Q: A lone methionine sits among the lysines, arginines and prolines of this site on a KANL3/Tex30 alpha/beta hydrolase-like domain-containing protein from Gammaproteobacteria. What suits such a surface?

The target: MGIPCHRATFSVDMSNVYLLHGSGAGHGSAFLQVFKRELEALLNTSVTPITMAYMQEIEKTGKKRPPPRLPKLVTEVGDTIDKEAPVVLIGKSMGSRIIAELCQSHNVKACVALGFPFYPAKKEDKHRLENLQSSGAVPYLVCQGTRDSLGAIEWVARQTLPNNVNLHWIEGADHDFNVLKRYNRSQDLVIKELAKVSADFIASQDTNS

The starting 75-residue minibinder: QSFFDVLAEQAFEDEEDQKFLKDFLGDGEDDKDEEFKKLIKPSKSAEEVMEKLGVPKENYKVFEKVIDYFEDFYQ

Predicted structure:
């Protein structure tokens, strides 16, 4: 007989944590490498990168490939994740749109967006608030640069966001989390803040906390 | 299969629309993709982009769908 498995509480150790890349670069990017490493140290558990098929093809062949449209990406990524197991989903840019939709079909305990693309640049009328609303009641943290051209603080602050959505602003950061020189912050320091805020948010969903 | 061939197939179900895009953008080198990205910038209208690319006016509606697709996955 094995040792009894006690499941009195949700903990990060009991849940798979997945990280999705953005449209233009996979998990070889310095941003995602540093973020993953910092987050793993804070959570004391593995963070599993998911590489979408179009990006796998780019990495295999060295040739550019466009991603398929959002519904296909959602289906593809969802098929790699067990529907019943508790999961935490983290997505950069395009990845943050995918994880919002996965809340409809999977046992998602928390989401973190690393730069949500609220709208195409200068096209606020094509906003993606309905996409974000698909996360339902799942706790959803949006980490956003105040100068993000795809979701600047001036526009986002005027919106009525879904009740489950929480904002963390990175002052002076753009969509790639680069800050203006006057802030005297390296991108690595910003990434450490992103990992810390993400870890704290995820831990706050723990039934022991 | 080139980047633009894949893009055409993903953006359009209509084979005539796919053929237009494939013929217009061709099987070009990867630098055509970078030139296309340079022209599709937030500060430029779709009409301005299409004029600079030399898109025939009768194909503007079809090509606008390409611009929308490109924005959707790069932005």
């Amino acid at each position: 007989m094995g040792i009894p498995c006690h499941r009195a509480t949700f903990s990060v150790d009991m849940s798979n944590v997945y990280l999705l890349h953005g449209s233009g670069a996979g998990h070889g990017s310095a941003f995602l490498q540093v973020f993953k490493r910092e987050l793993e140290a804070l959570l004391n558990t593995s963070v599993t990168p998911i590489t979408m098929a179009y990006m796998q093809e780019i990495e295999k062949t060295g040739k550019k490939r466009p991603p398929p449209r959002l519904p296909k990406l959602v289906t593809e990524v969802g098929d790699t994740i067990d529907k019943e197991a508790p999961v935490v989903l983290i997505g950069k840019s395009m990845g943050s749109r995918i994880i919002a939709e996965l809340c409809q079909s999977h046992n998602v305990k928390a989401c973190v967006a690393l730069g949500f693309p609220f709208y195409p640049a200068k096209k606020e009328d094509k906003h993606r608030l309905e996409n974000l609303q698909s996360s339902g009641a799942v706790p959803y943290l949006v980490c956003q640069g105040t100068r993000d051209s795809l979701g600047a603080i001036e526009w986002v602050a005027r919106q009525t966001l879904p009740n489950n959505v929480n904002l963390h602003w990175i002052e002076g950061a753009d969509h790639d989390f680069n800050v203006l020189k006057r802030y005297n912050r390296s991108q690595d320091l910003v990434i450490k803040e992103l990992a810390k805020v993400s870890a704290d948010f995820i831990a706050s969903q723990d039934t022991n906390s | 299969q080139s980047f633009f061939d894949v893009l055409a197939e993903q953006a359009f179900e209509d084979e005539e629309d796919q053929k237009f895009l494939k013929d217009f953008l061709g099987d070009g080198e990867d630098d055509k993709d970078e030139e296309f990205k340079k022209l599709i910038k937030p500060s430029k209208s779709a009409e301005e982009v299409m004029e600079k690319l030399g898109v025939p006016k009768e194909n503007y509606k079809v090509f606008e769908k390409v611009i929308d697709y490109f924005e959707d996955f790069y932005q």

A: Each mutant offers evidence when compared with the running best, on which it is built. All structures and binding outcomes here are computational estimates, and none has been measured.

Q: The first mutant has Gln10Asn and Gln75Phe. Binder Gln10, in helix 1, hydrogen-bonds to the backbone of target Pro67, and the terminal Gln75 bonds to target Ala121 and Arg128. Is predicted binding tighter or looser?

A: Neither; it is about the same, so the start remains the running best. Asn10 bonds to the backbones of target Pro66 and Pro67, while Phe75 loses the glutamine's bonds and only grazes the surface. A gain and a loss may cancel.

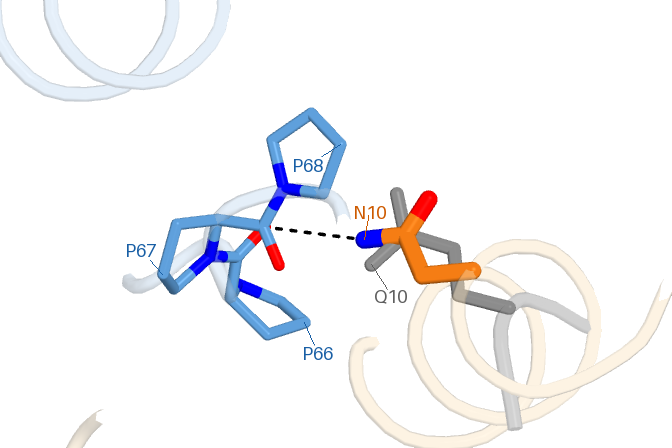
Gln10Asn beside target Pro66, Pro67 and Pro68, with the old side chain gray, the new one orange and target residues blue. These views use one predicted model apiece and draw its polar contacts as dashes; some don't hold up in repeat predictions, and the text doesn't count them.

Q: Binder Ser43, in a loop, brushes target Lys122, and Glu71, in helix 5, forms a salt bridge with target Lys123. Would Ser43Asp with Glu71Gln be expected to raise or lower binding?

A: Lower it, most likely. No reliable pose emerges. Removing a negative charge beside a lysine is a plausible cause, though Asp43 may contribute.

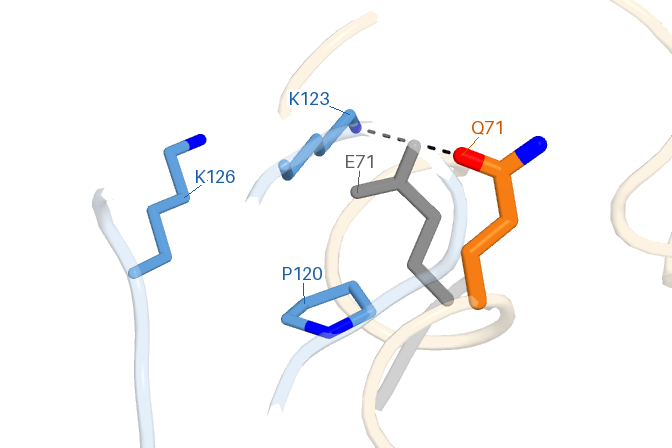
Glu71Gln near target Pro120, Lys123 and Lys126.

Q: Classify the effect of Pro42Met with Glu71Trp. Binder Pro42, in helix 3, rests on target Ala121, and Glu71 pairs with target Lys123.

A: Predicted binding is decreased. The mutant's placement is uncertain, but tryptophan cannot replace a salt bridge, which may explain part of the loss.

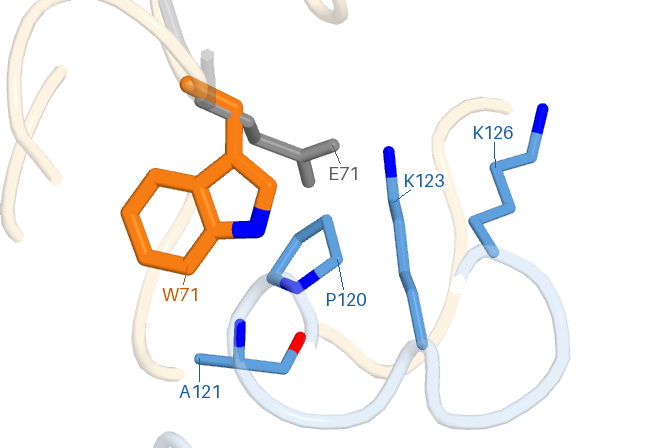
Glu71Trp near target Pro120, Ala121, Lys123 and Lys126.

Q: How would you describe the impact of Ser43Tyr with Tyr69Leu? Binder Ser43 hardly reaches the target, whereas Tyr69, in helix 5, lies against target Arg69 and bonds to the backbone of target Pro67.

A: Negative, most likely, with no dependable pose predicted. Leucine lacks tyrosine's ring and hydroxyl, although added bulk at position 43 could also hurt.

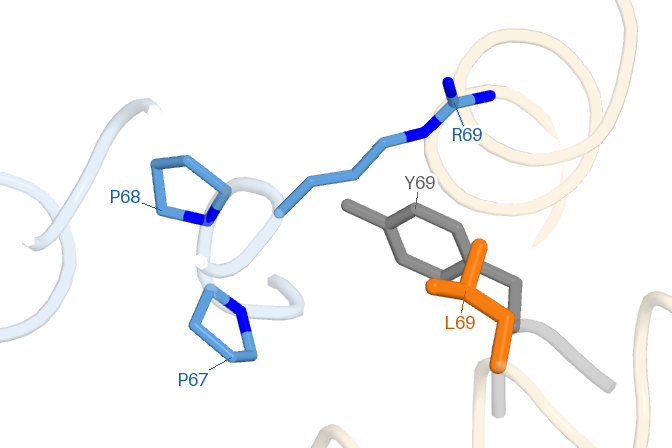
Tyr69Leu beside target Pro67, Pro68 and Arg69.

Q: Does Pro42Glu with Phe73Met bind more tightly or more loosely? Binder Pro42 touches target Ala121, and Phe73, in helix 5, sits on target Pro66 and Pro67.

A: Far more tightly, by prediction, and this becomes the running best. Met73 keeps a backbone bond to target Ser23 and packs against target Pro67, Pro68, Arg69 and Met94, the lone methionine. Glu42 makes a backbone hydrogen bond with target Lys122, and binder Glu71 gains contacts with target Pro120 and Arg128. A flexible nonpolar chain may reach where a rigid ring cannot, though the two substitutions are not separated here.

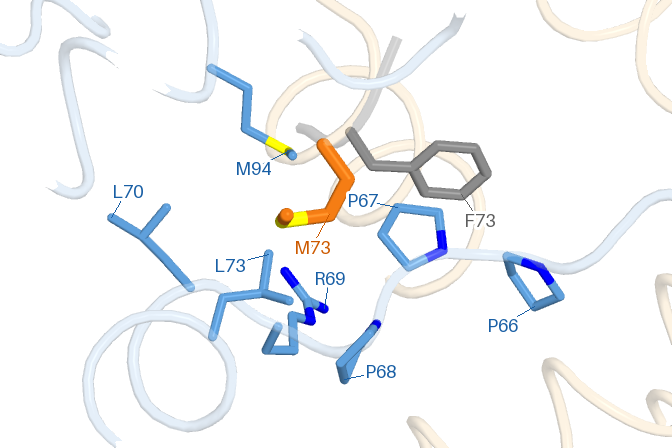
Phe73Met among target Pro66, Pro67, Pro68, Arg69 and Met94.

Q: Would Asp30Leu with Met73Arg be expected to raise or lower binding? Binder Asp30, in helix 3, skims target Lys64, while Met73 reaches target Met94.

A: Lower it sharply, most likely. Leu30 gains contact with Lys64, but Arg73 misses Met94 and brings a positive charge close to target Arg69. Repulsion and lost nonpolar packing probably outweigh the gain.

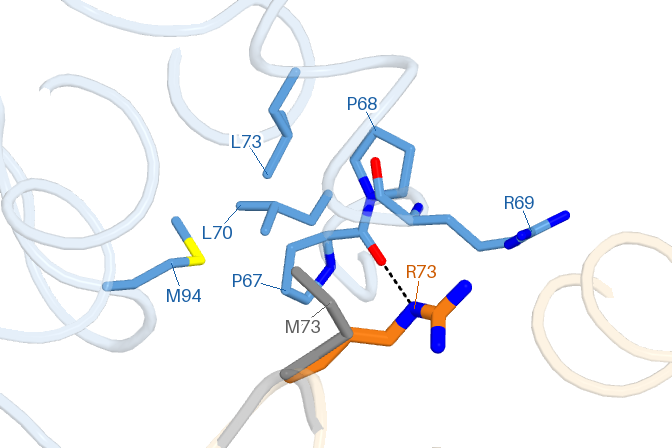
Met73Arg among target Pro67, Arg69 and Met94.

Q: Classify Asp31Trp alone. Binder Asp31, in helix 3, now forms a salt bridge with target Lys64.

A: Predicted binding is increased, and Trp31 is carried forward. A backbone hydrogen bond to Lys64 replaces the bridge, and binder Asp68 loses its bridge to target Lys126. The gain belongs to this substitution, but the contacts do not readily explain it.

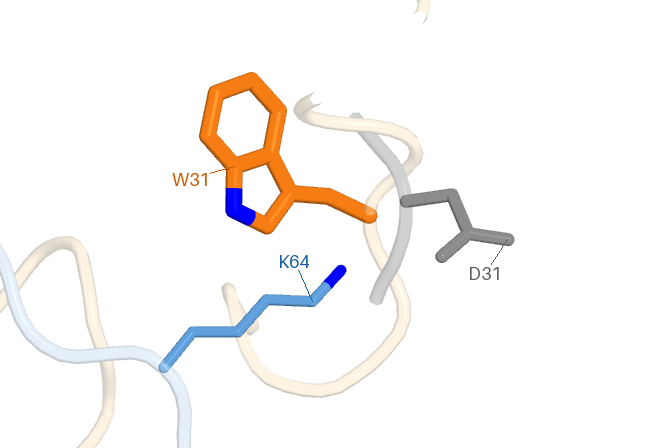
Asp31Trp beside target Lys64.

Q: What is the impact of Glu71Lys with Gln75His? Binder Glu71 now bridges target Lys123 and Lys126, and Gln75 touches target Pro120, Ala121, Arg128 and Leu150.

A: Strongly negative in the prediction, with no trustworthy pose. A lysine facing two target lysines probably turns attraction into repulsion; the histidine's share is unknown.

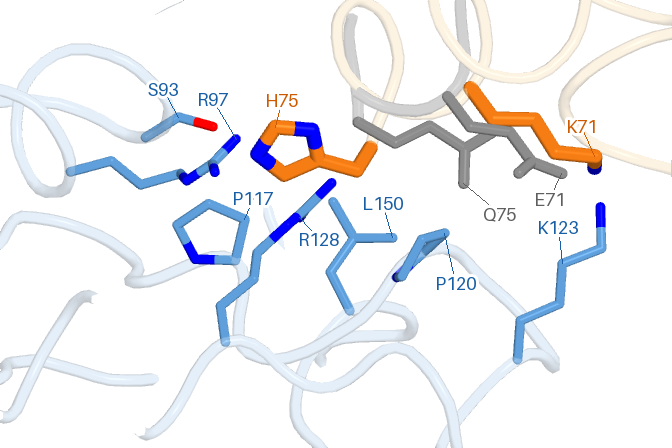
Gln75His and Glu71Lys laid onto the earlier design's pose, near target Pro120, Lys123, Arg128 and Leu150.

Q: Binder Tyr69 lies across target Pro66, Pro67 and Arg69, and its helix neighbour Asp72 bridges target Arg69 and Arg97. Is binding tighter or looser with Tyr69Trp and Asp72Tyr?

A: Much looser, as modelled, and the binder has no settled placement. Two larger rings may crowd the site while leaving the arginines without that acidic partner.

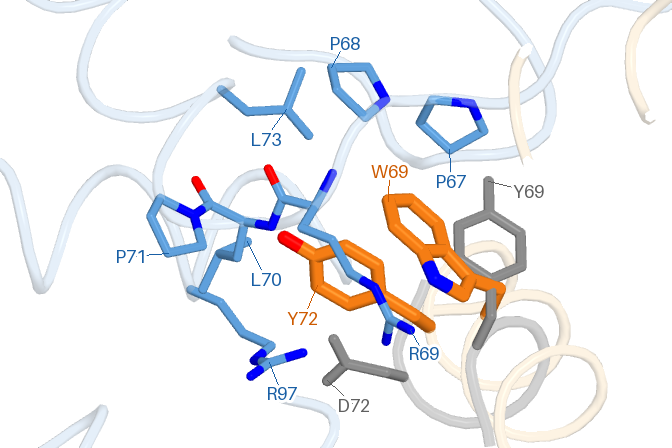
Asp72Tyr and Tyr69Trp laid onto the earlier design's pose, near target Pro67, Arg69 and Arg97.

Q: Trp31Asp and Met73Phe restore two starting residues. Binder Trp31 bonds to target Lys64, and Met73 touches target Met94. Should binding rise or fall?

A: It is expected to fall steeply. Asp31 regains its salt bridge, and Phe73 touches target Pro67, Pro68 and Arg69 but not Met94. Binder Glu42 is still present, so it cannot sustain the gains alone. The loss is larger than the earlier gain from Trp31, suggesting that Met73 matters too.

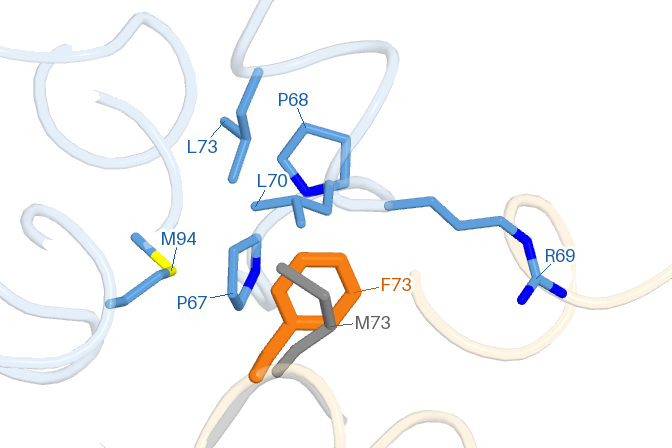
Met73Phe among target Pro67, Pro68, Arg69 and Met94.

Q: Classify Val6Trp with Asp72Ile. Binder Val6, in helix 1, rests on target Arg65 and Pro66, and Asp72 pairs with target Arg69 and Arg97.

A: Greatly decreased, by computation, with no reliable pose to inspect. Isoleucine cannot form salt bridges, and tryptophan may be too large for valine's place.

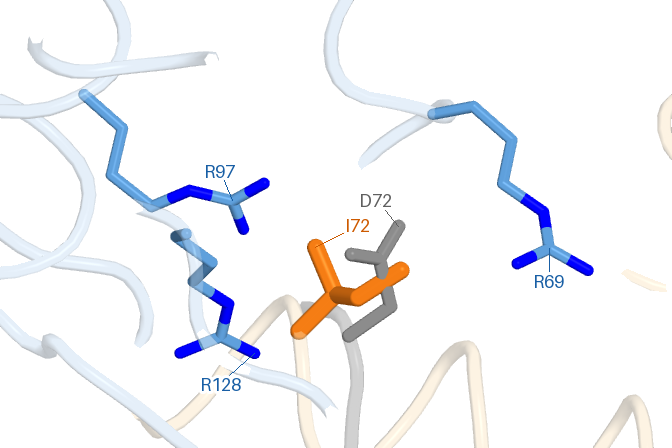
Asp72Ile laid onto the earlier design's pose, near target Arg69, Arg97 and Arg128.

Q: How would you describe the impact of Glu71Asp alone? Binder Glu71 lies against target Pro120 and bridges target Lys123 and Lys126.

A: Strongly negative, the prediction says, although Asp71 keeps the same partners. Elsewhere some contacts form, while binder Trp31, Asp68 and Tyr69 lose links to target Lys64, Arg69 and Pro66, respectively. The shorter chain may shift this particular binder, but its own contacts do not explain the drop.

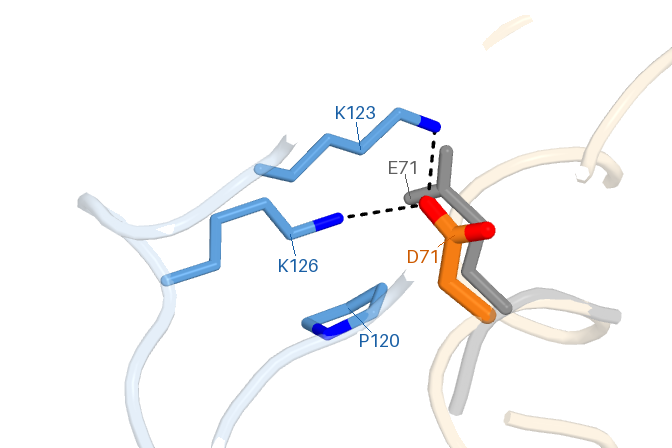
Glu71Asp beside target Pro120, Lys123 and Lys126.

Q: Binder Glu29, in a loop, touches target Lys63, and Tyr74, in helix 5, sits against target Ser23 and Pro67. Does Glu29Phe with Tyr74Trp tighten or loosen binding?

A: It is predicted to loosen it greatly. Trp74 keeps both partners, but Phe29 has no lasting contact, and binder Trp31 loses its bond to target Lys64. Either the missing acid or the larger ring could be responsible.

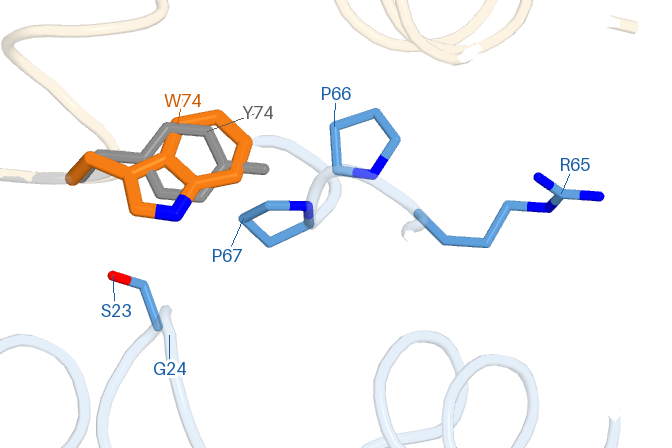
Tyr74Trp near target Ser23, Pro66 and Pro67.

Q: Would Trp31Gln with Tyr74Ile be expected to raise or lower binding? Binder Trp31 bonds to target Lys64, and Tyr74 covers target Ser23 and Pro67.

A: Lower it, most likely. Gln31 makes no stable contact. Ile74 touches Pro67 and gains a backbone bond to Ser23, while binder Met73 loses its own. Giving up either aromatic residue may alter how the binder sits.

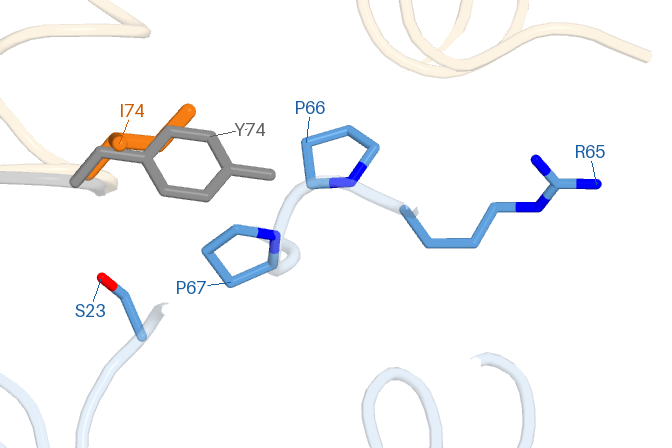
Tyr74Ile near target Ser23, Pro66 and Pro67.

Q: Classify Tyr69Ala with Asp72Glu. Binder Tyr69 lies on the target's proline-rich loop, and Asp72 bridges target Arg69 and Arg97.

A: Predicted binding is greatly decreased, and the pose is unresolved. Keeping the charge is not enough here: alanine presumably forfeits the ring's packing, and glutamate may be too long.

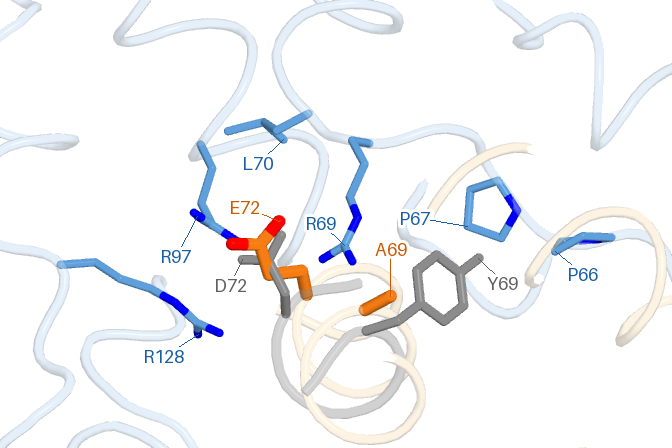
Asp72Glu and Tyr69Ala laid onto the earlier design's pose, near target Pro67, Arg69 and Arg97.

Q: What is the impact of Ala11Leu with Asp33Ile? Binder Ala11, in helix 1, touches target Arg69, and Asp33, in helix 3, both contacts and bridges target Lys64.

A: Positive, by prediction, and both join the running best. Leu11 only grazes Arg69. Ile33 lies against Lys64, which also gains packing from binder Asp30 and a salt bridge from binder Glu34. Isoleucine may suit the lysine's hydrocarbon stem while a neighbour meets its charge, but neither substitution is tested alone.

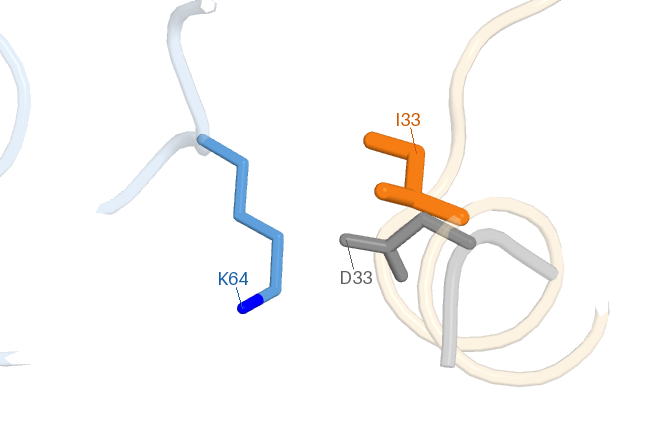
Asp33Ile beside target Lys64.

Q: Is binding tighter or looser with Glu51Lys and Glu71Asp? Binder Glu51, in helix 4, has no persistent target contact, and Glu71 still bridges target Lys123 and Lys126.

A: Neither; it is modelled to bind about as well, and the running best stays. Lys51 makes no lasting contact, and Asp71 keeps the glutamate's partners. This time the rest of the interface holds, so aspartate's cost seems to depend on the surrounding sequence, possibly including Lys51.

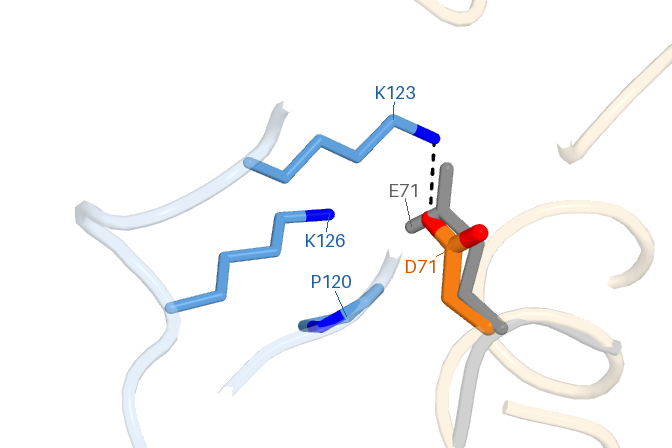
Glu71Asp near target Pro120, Lys123 and Lys126.

Q: Would Tyr69Met with Asp72Gln be expected to raise or lower binding? Binder Tyr69 bonds to the backbone of target Pro67, and Asp72 pairs with target Arg69 and Arg97.

A: Lower it greatly, most likely. Met69 touches target Pro68 and Arg69 without that hydrogen bond, and neutral Gln72 makes only glancing contacts. Binder Asp68 also loses its bridge to Arg69. The lost charge pairing and ring packing probably both count.

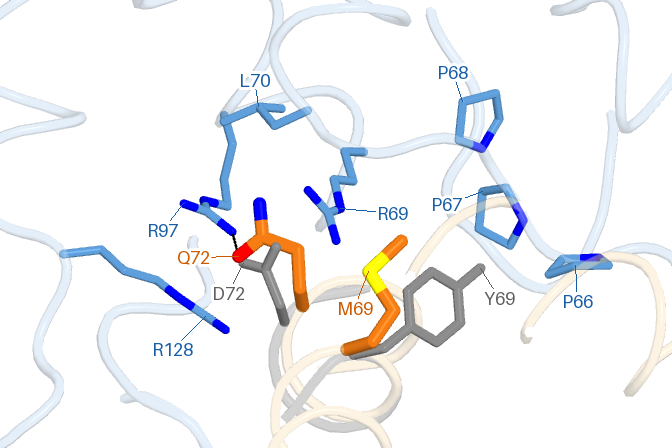
Tyr69Met and Asp72Gln near target Pro67, Pro68, Arg69 and Arg97.

Q: Which design is best overall?

A: The one carrying Ala11Leu, Asp31Trp, Asp33Ile, Pro42Glu and Phe73Met. It is predicted to bind far better than the start, with a confidently modelled interface.

Its sequence: QSFFDVLAEQLFEDEEDQKFLKDFLGDGEDWKIEEFKKLIKESKSAEEVMEKLGVPKENYKVFEKVIDYFEDMYQ

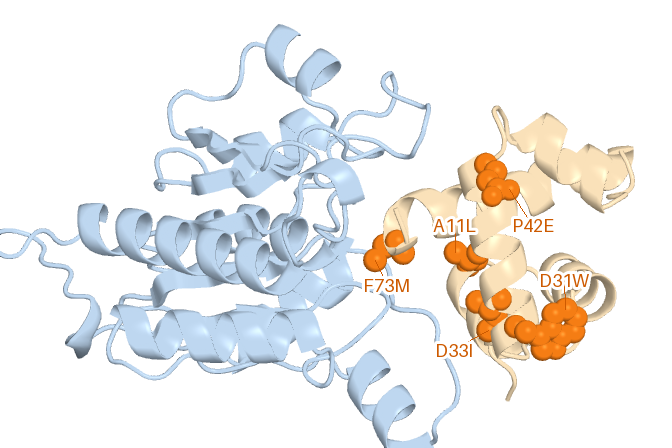
The whole final complex, with the target pale blue, the binder pale orange and side chains that differ from the start as orange spheres.

Q: What does this target want from a binder?

A: The predictions favor a helix 5 that offers acids to the basic residues and nonpolar surface to the prolines. Binder Asp68, Glu71 and Asp72 together pair with target Arg69, Arg97, Lys123 and Lys126. Binder Tyr69 and Tyr74 lie on the proline-rich loop, and flexible Met73 reaches target Met94.

Around that core, binder Phe3, Val6 and Leu7 cover target Pro66, and Glu42 makes a backbone bond with target Lys122. Near target Lys64, the favored arrangement mixes binder Trp31 and Ile33 with acidic Glu34, so not every salt bridge is worth keeping.

The predictions argue against positive charge at binder positions 71 and 73, removing the acid at 71 or 72, and replacing either tyrosine, though this evidence comes from paired substitutions. At 71, glutamate is safer than aspartate, which is tolerated in only one of two settings.